# Side-chain preferences of a minibinder against an actinomycete carrier domain

The target is a carrier domain-containing protein from Actinomycetes, and the sequence used here may represent a single domain. Its binding site is mostly helical, with contributions from adjoining loops.

Target sequence: MTSVYEDEAVRSRVLEYLLRYVDDPAELEGMQLITGGVLNSLATVSLVGHLEKEFGVEVDDDDLEIENFDTLDSIVRFVQGKRA

Starting sequence of the 93-residue minibinder: SNKGKTPKELAEEAAGEARVIELFGPLEAAQTHAEQLDILLEMAKNIFALKRLRIVLEALDEVGREVRGDPDAFALYKSHKAEMEAIIERRAQ

Predicted structure:
Amino acid sequence: MTSVYEDEAVRSRVLEYLLRYVDDPAELEGMQLITGGVLNSLATVSLVGHLEKEFGVEVDDDDLEIENFDTLDSIVRFVQGKRA
Amino acid sequence: SNKGKTPKELAEEAAGEARVIELFGPLEAAQTHAEQLDILLEMAKNIFALKRLRIVLEALDEVGREVRGDPDAFALYKSHKAEMEAIIERRAQ
């Protein structure tokens, strides 16, 4: 199995979660979730908690930067980096 | 932030993290602003990381803006905000 297949599994699971905030999954490509106003503060708290629970990762103080969570790609990269 | 901590302190932080994880479902399912405010405060009591505490305070302030026209909910917001700010101050020391 290559990392491409593992990335797609994580991406699919994160995308599924984000559909509670966006109707069309195609819109998520390149969408700025936090800076674009799609996720408010409550939704951002919920997203971080979901990542911790779903993927068993720990989000530290140093991880809490907008660039880690502002796009689908950034979230996937963050989760993969924590699980490596 | 984990540096120099005793086993007891690490266990307390892990228990707090587990409690916070348990609260996300109830937060998403909350039917009233009062429930949201109560859950956010409970999360804050169990969070040790300052940046995460400040994000939770931002969420509390967001609810506060939504309830400005409801005197009872706004009073609850102000009370919880004061308590959360005290938690943040204590954690910053």
């Amino acid at each position: 199995m290559t990392s491409v297949y593992e990335d797609e599994a994580v991406r699919s699971r994160v995308l599924e979660y984000l559909l509670r905030y966006v109707d069309d999954p195609a819109e998520l490509e390149g969408m700025q979730l936090i800076t674009g106003g799609v996720l408010n503060s409550l939704a951002t708290v919920s997203l971080v908690g979901h990542l911790e629970k779903e993927f068993g990762v720990e989000v530290d103080d140093d991880d809490l930067e907008i660039e880690n969570f502002d796009t689908l790609d950034s979230i996937v990269r963050f989760v993969q980096g924590k699980r490596a | 932030s984990n540096k120099g901590k005793t086993p007891k302190e690490l266990a307390e932080e892990a228990a707090g993290e587990a409690r916070v994880i348990e609260l996300f479902g109830p937060l998403e399912a909350a039917q009233t602003h009062a429930e949201q405010l109560d859950i956010l405060l409970e999360m804050a009591k169990n969070i040790f990381a300052l940046k995460r505490l400040r994000i939770v305070l931002e969420a509390l302030d967001e609810v506060g803006r939504e309830v400005r026209g409801d005197p009872d909910a706004f009073a609850l917001y102000k009370s919880h905000k004061a308590e959360m700010e005290a938690i943040i101050e204590r954690r910053a020391q």

On the target, the site combines nonpolar residues (Leu42, Val45, Leu64), small polar ones (Ser41, Thr44, Ser46) and charged ones (Arg20, Glu52, Asp61, Glu65). All structures and binding effects are model predictions, and experiments might show otherwise. Each candidate is compared with the parent sequence, the best design up to that point, and only mutations that improve on it are carried forward.

## Leu40Trp

The Leu40Trp candidate is predicted to bind worse than the parent sequence. Leu40, in the binder's second helix, rests against target Leu42, whereas tryptophan yields no reliable model of the complex. The indole ring may be too large for this nonpolar contact.

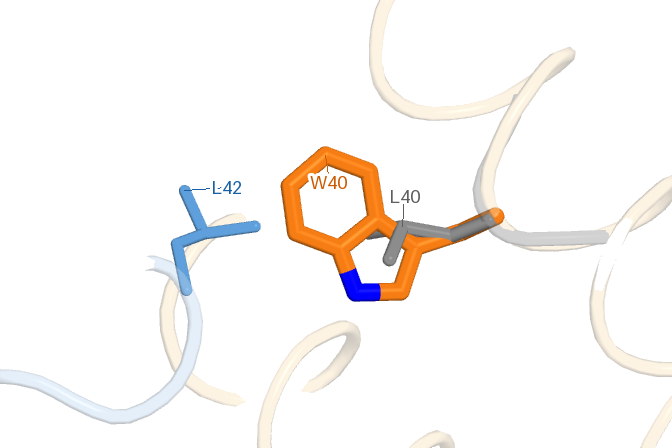
Leu40Trp is overlaid on the parent pose near target Leu42, with the old side chain gray, the new one orange and target residues blue. These views use one predicted model apiece and draw its polar contacts as dashes; the text counts only contacts that most of the models share.

## Glu28Met

With Glu28Met, in the binder's first helix, the modelled interface deteriorates. Glutamate forms a hydrogen bond with target Tyr17 and a salt bridge with target Arg20. Methionine offers similar reach without the carboxylate, which probably explains the loss, although its placement is uncertain.

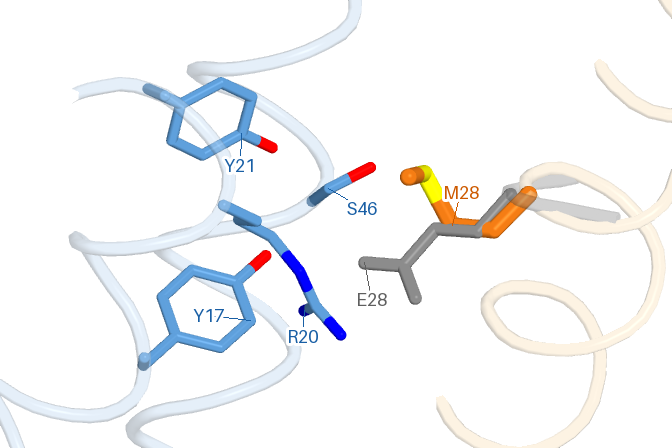
Glu28Met is overlaid on the parent pose beside target Tyr17, Arg20, Tyr21 and Ser46.

## Lys51His

Lys51His is predicted to be harmful. Near the start of the binder's third helix, lysine lies against target Asp61 and Leu64, bonds to Asp61 through its backbone and pairs with target Glu65. The variant has no dependable bound structure, but a shorter, mostly neutral histidine would be unlikely to preserve that salt bridge.

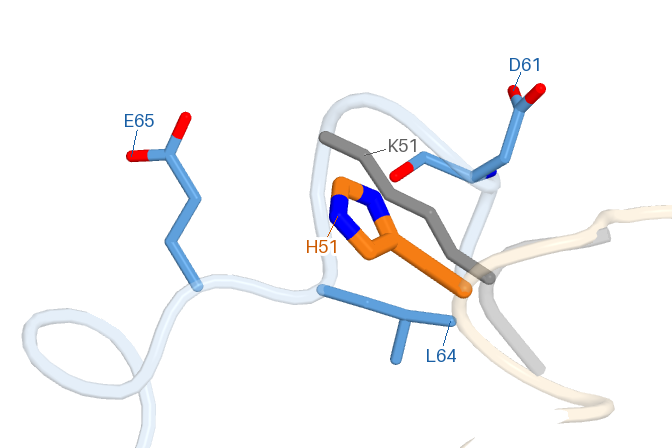
Lys51His is shown with target Asp61, Leu64 and Glu65.

## Val63Gly

Val63Gly is predicted to be harmless but brings no gain, so valine stays. This third-helix residue only grazes target Leu42, and glycine makes no persistent target contact, suggesting that the side chain contributes little to the interface.

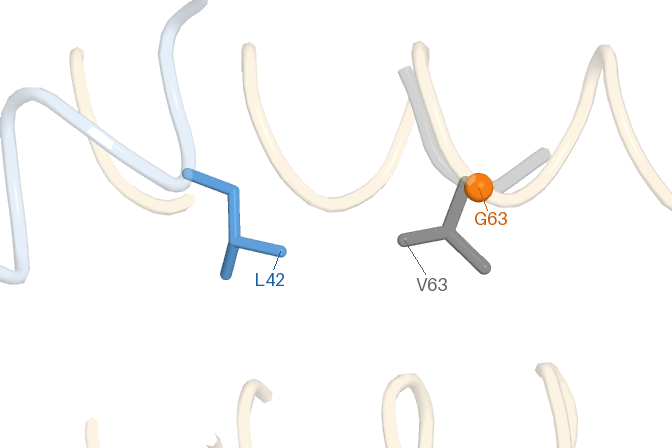
Val63Gly appears beside target Leu42.

## Glu28His

The candidate carrying Glu28His is predicted to bind worse. Where glutamate engages target Tyr17 and Arg20, histidine leaves the binding mode unresolved. An imidazole can form hydrogen bonds but offers arginine no negative charge, so polarity alone seems insufficient.

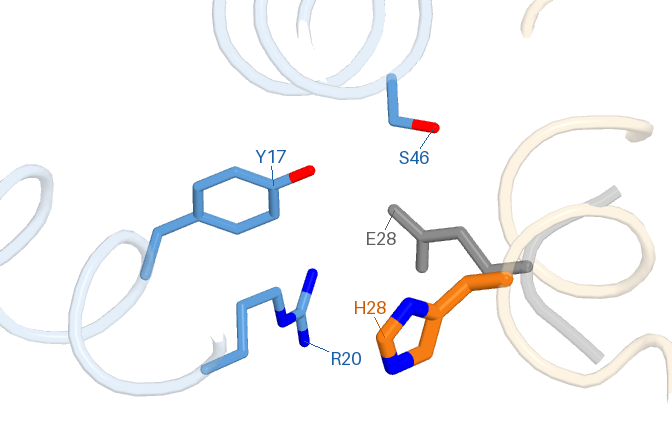
Glu28His is drawn with target Tyr17, Arg20 and Ser46.

## Ala59Tyr

The modelled interface deteriorates with Ala59Tyr. Alanine, in the binder's third helix, sits against target Ser41 and Leu42, while the tyrosine variant cannot be placed with confidence. Where a methyl group already reaches the target, there is probably little room for a ring.

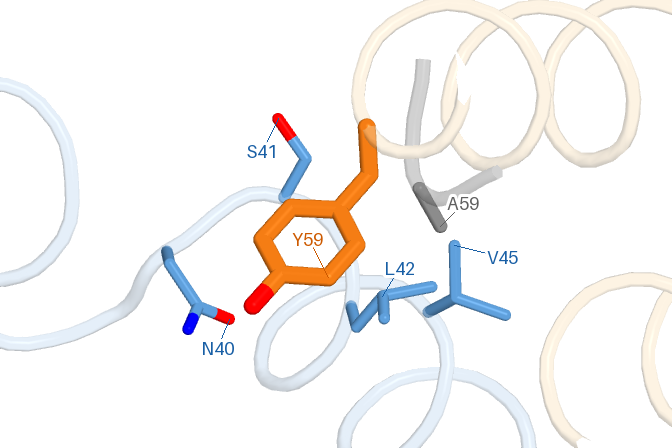
Ala59Tyr is shown near target Asn40, Ser41, Leu42 and Val45.

## Glu62Val

Glu62Val is predicted to be helpful and enters the parent sequence. From the binder's third helix, glutamate contacts target Asn40 and Ser41 and hydrogen-bonds to the backbone of Ser41 and Leu42. Valine gives up those bonds and lies against target Asn40 and Leu42.

Elsewhere, binder Leu50 loses its backbone hydrogen bond to target Asp61, binder Lys51 its packing against Asp61, and binder Ala59 its contact with target Ser41. These losses leave the gain only partly explained. Nonpolar contact with Leu42 may be worth more than bonds that require a carboxylate to shed water.

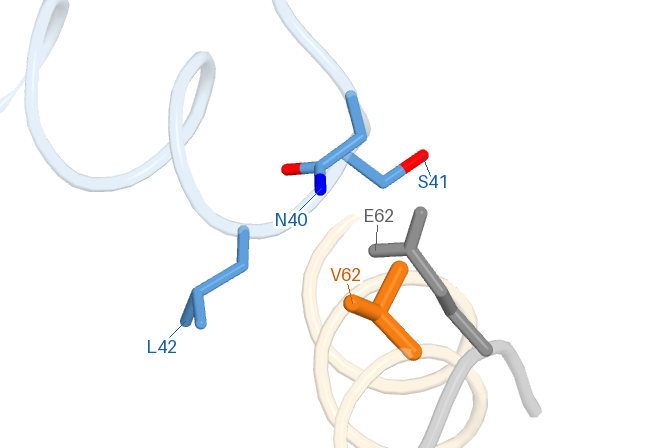
Glu62Val appears with target Asn40, Ser41 and Leu42.

## Val62Leu

Val62Leu is predicted to bind worse than the new parent sequence. Valine's fit against target Asn40 and Leu42 gives way to an uncertain arrangement. Both side chains are hydrophobic, so the preference likely concerns shape: valine is shorter and branches closer to the backbone.

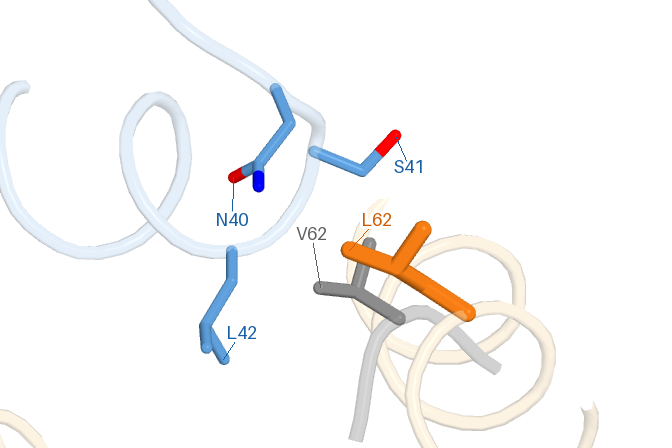
Val62Leu is drawn beside target Asn40, Ser41 and Leu42.

## Glu28Leu

With Glu28Leu, the modelled interface deteriorates sharply. No trustworthy complex emerges, and leucine's hydrocarbon side chain could replace neither the hydrogen bond to target Tyr17 nor the salt bridge to target Arg20. As with methionine, nonpolar bulk appears ill suited to these partners.

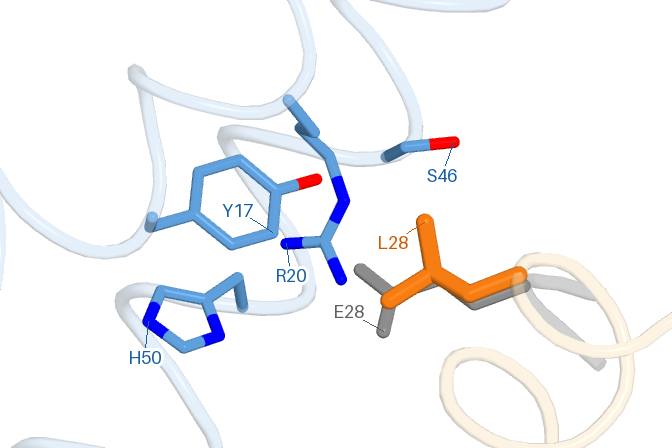
Glu28Leu is shown among target Tyr17, Arg20, Ser46 and His50.

## Ile55Leu

The Ile55Leu candidate is predicted to bind far better and becomes the parent sequence. Isoleucine, in the binder's third helix, touches target Leu64, whereas leucine settles against target Ser41, Thr44 and Val45. Binder Leu50 also regains its backbone hydrogen bond to target Asp61, and binder Lys51 its packing there.

The two residues are isomers, so size cannot account for the difference. Moving the branch one carbon outward plausibly fits the target helix more closely and seats the neighbouring binder backbone better. Leucine's greater helix propensity may also contribute.

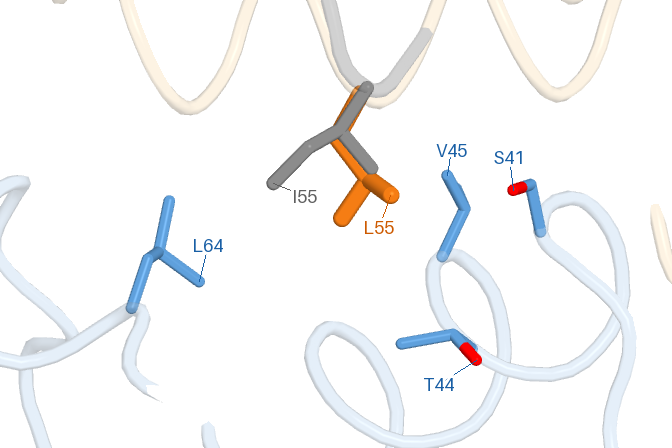
Ile55Leu appears with target Ser41, Thr44, Val45 and Leu64.

## Val62Gln

Val62Gln is predicted to be very harmful. Glutamine keeps valine's contact with target Asn40 but loses Leu42. Binder Glu58 also loses a hydrogen bond to target Ser41, although binder Ala59 now touches that serine. Alongside glutamate and leucine, this suggests that longer side chains suit position 62 less well, whatever their polarity.

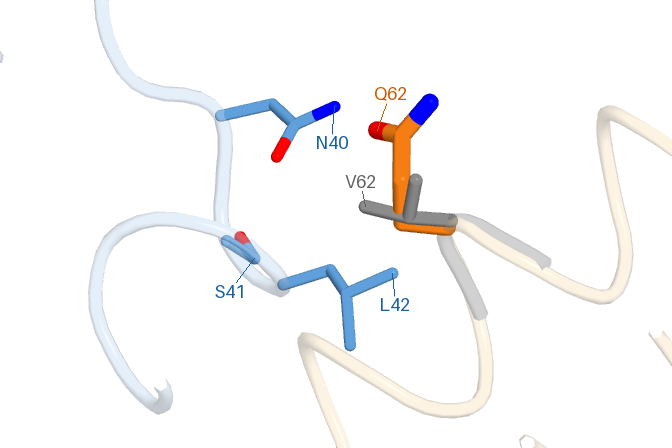
Val62Gln is shown beside target Asn40, Ser41 and Leu42.

## Glu58Arg

The charge reversal Glu58Arg makes the modelled interface deteriorate. Glutamate, in the binder's third helix, hydrogen-bonds to target Ser41, which arginine merely brushes. Replacing an acceptor with a longer donor probably removes a useful polar anchor.

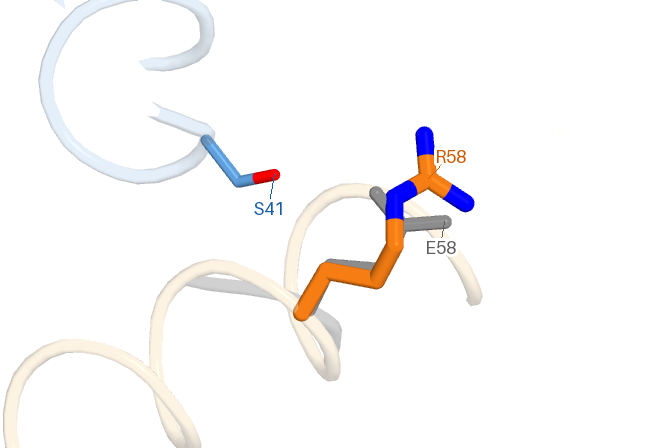
Glu58Arg is drawn with target Ser41.

## Ala59Phe

Ala59Phe is predicted to bind much worse. In this parent sequence alanine contacts target Leu42, and phenylalanine produces no convincing bound arrangement. Since rings with and without a hydroxyl both fare poorly, bulk is the likely cause.

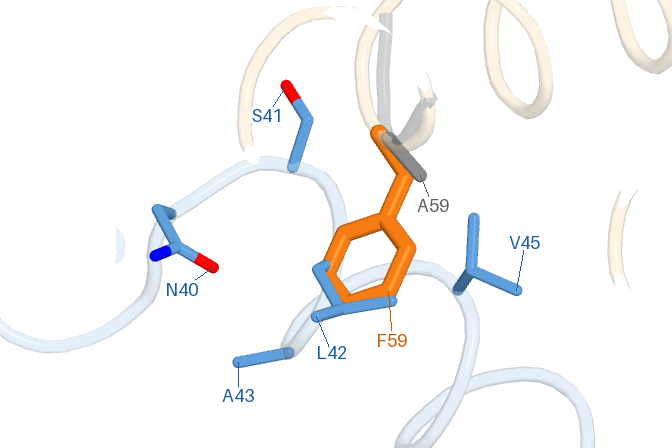
Ala59Phe is overlaid on the parent pose near target Ser41, Leu42 and Val45.

## Arg52Tyr

The modelled interface deteriorates markedly with Arg52Tyr. Arginine, in the binder's third helix, forms a salt bridge with target Glu52, lies against target Leu64 and bonds through its backbone to target Asp61. Tyrosine preserves the latter two interactions but loses the salt bridge, and binder Leu50 loses its backbone bond to Asp61. Charge pairing therefore seems important even when packing survives.

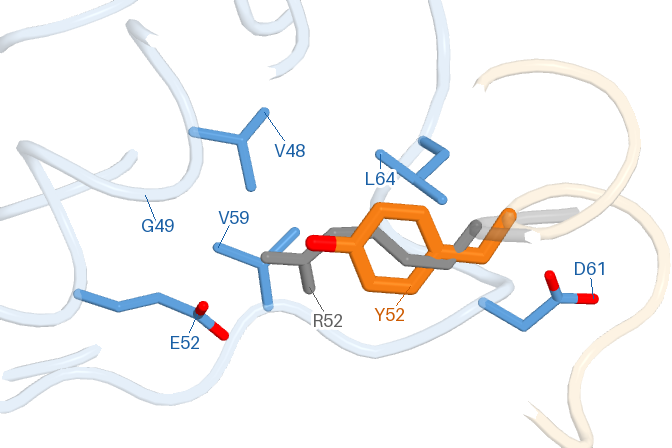
Arg52Tyr appears with target Val48, Glu52, Asp61 and Leu64.

## Arg52Asn

Arg52Asn is predicted to be strongly harmful. The complex is too uncertain to show whether contacts with target Asp61 and Leu64 persist. Short, neutral asparagine cannot reproduce the salt bridge to target Glu52, a shortcoming it shares with tyrosine.

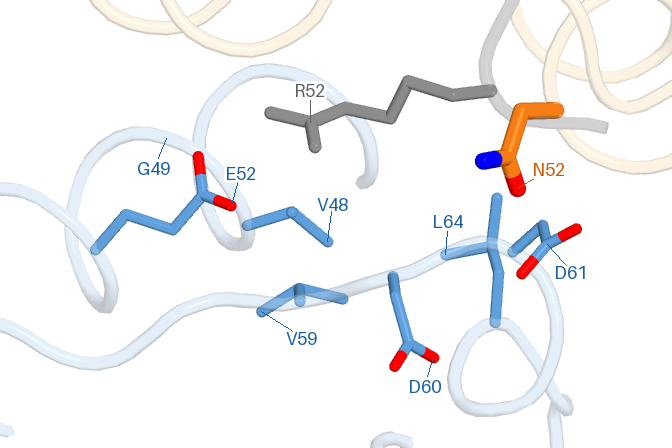
Arg52Asn is shown near target Glu52, Asp60, Asp61 and Leu64.

## Glu28Ser

The Glu28Ser candidate is predicted to bind far worse. Serine only skims target Arg20, losing both the salt bridge and the hydrogen bond to target Tyr17. Binder Leu27 parts from target Leu42, and binder Glu17 approaches the like charge of target Glu52. New contacts from binder Glu17 to target Glu58 and binder Ala59 to target Val45 apparently do not compensate.

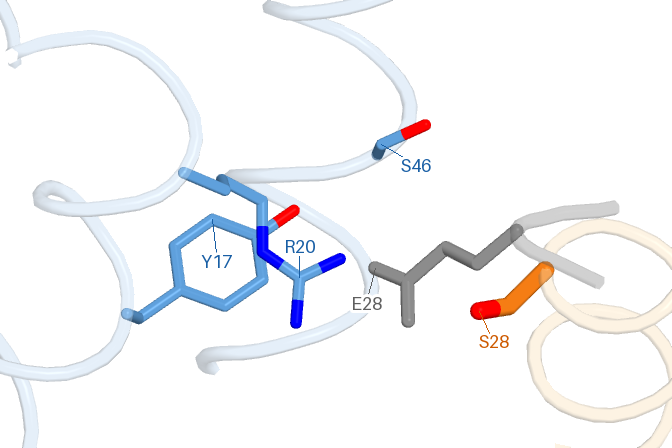
Glu28Ser is drawn beside target Tyr17, Arg20 and Ser46.

## Glu28Thr

With Glu28Thr, the modelled interface deteriorates severely. The new contacts cannot be assigned reliably, but threonine, like serine, probably lacks the reach and charge to engage target Tyr17 and Arg20 together. Every replacement tried here removes the carboxylate, the simplest common explanation.

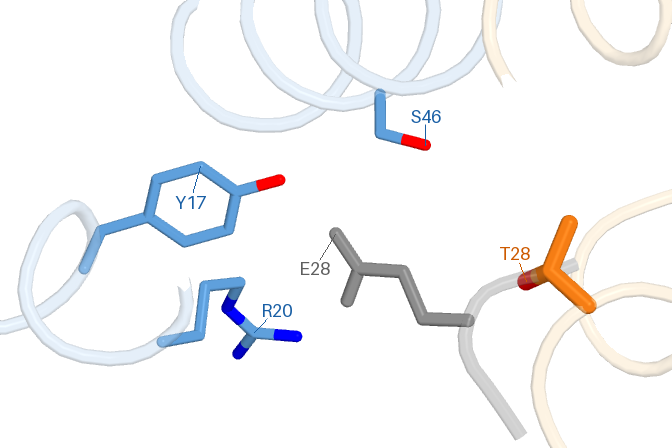
Glu28Thr is overlaid on the parent pose with target Tyr17, Arg20 and Ser46.

## Phe24Asn

Phe24Asn improves the modelled interface and is retained. Phenylalanine, in the binder's first helix, rests on target Gly49. Asparagine keeps that contact, adds one with target Ser46 and hydrogen-bonds to its backbone. Binder Glu28 also gains packing against target Tyr17 and Ser46. The smaller amide may allow a closer approach while supplying a bond that a phenyl ring cannot.

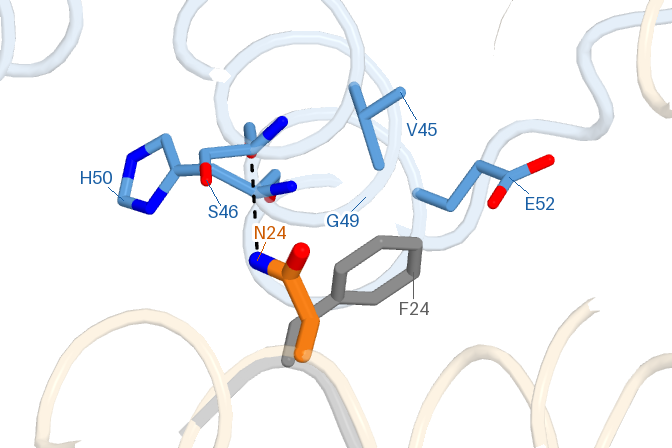
Phe24Asn appears with target Val45, Ser46, Gly49 and His50.

## The resulting design

The best design combines Glu62Val, Ile55Leu and Phe24Asn. It is predicted to bind far better than the starting sequence, and its interface is modelled with confidence.

Final sequence: SNKGKTPKELAEEAAGEARVIELNGPLEAAQTHAEQLDILLEMAKNIFALKRLRLVLEALDVVGREVRGDPDAFALYKSHKAEMEAIIERRAQ

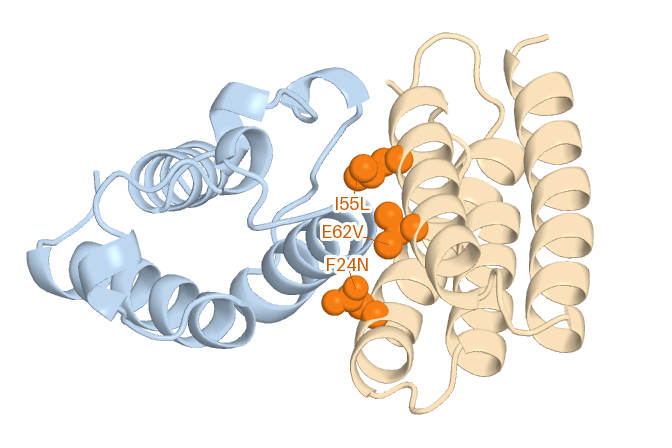
The final complex shows the target in pale blue and the binder in pale orange, with binder Asn24, Leu55 and Val62 as orange spheres.

## What the target asks of a binder

The predictions favor closely fitted packing supported by complementary charges. Binder position 28 is best served by glutamate, facing target Tyr17 and Arg20. Long, positive side chains suit binder positions 51 and 52, where lysine and arginine pair with target Glu65 and Glu52, while the binder backbone at 50 to 52 holds target Asp61. Binder Asn24 and Glu58 add hydrogen bonds to target Ser46 and Ser41, respectively.

Around target Leu42 and Val45, shape appears decisive. The favored binder residues are leucine at 40 and 55, a small alanine at 59 and a compact valine at 62, while position 63 tolerates glycine. The predictions argue against aromatic bulk at 40 or 59, longer side chains at 62, charge reversal at 58, and removal of the charges at 28, 51 or 52.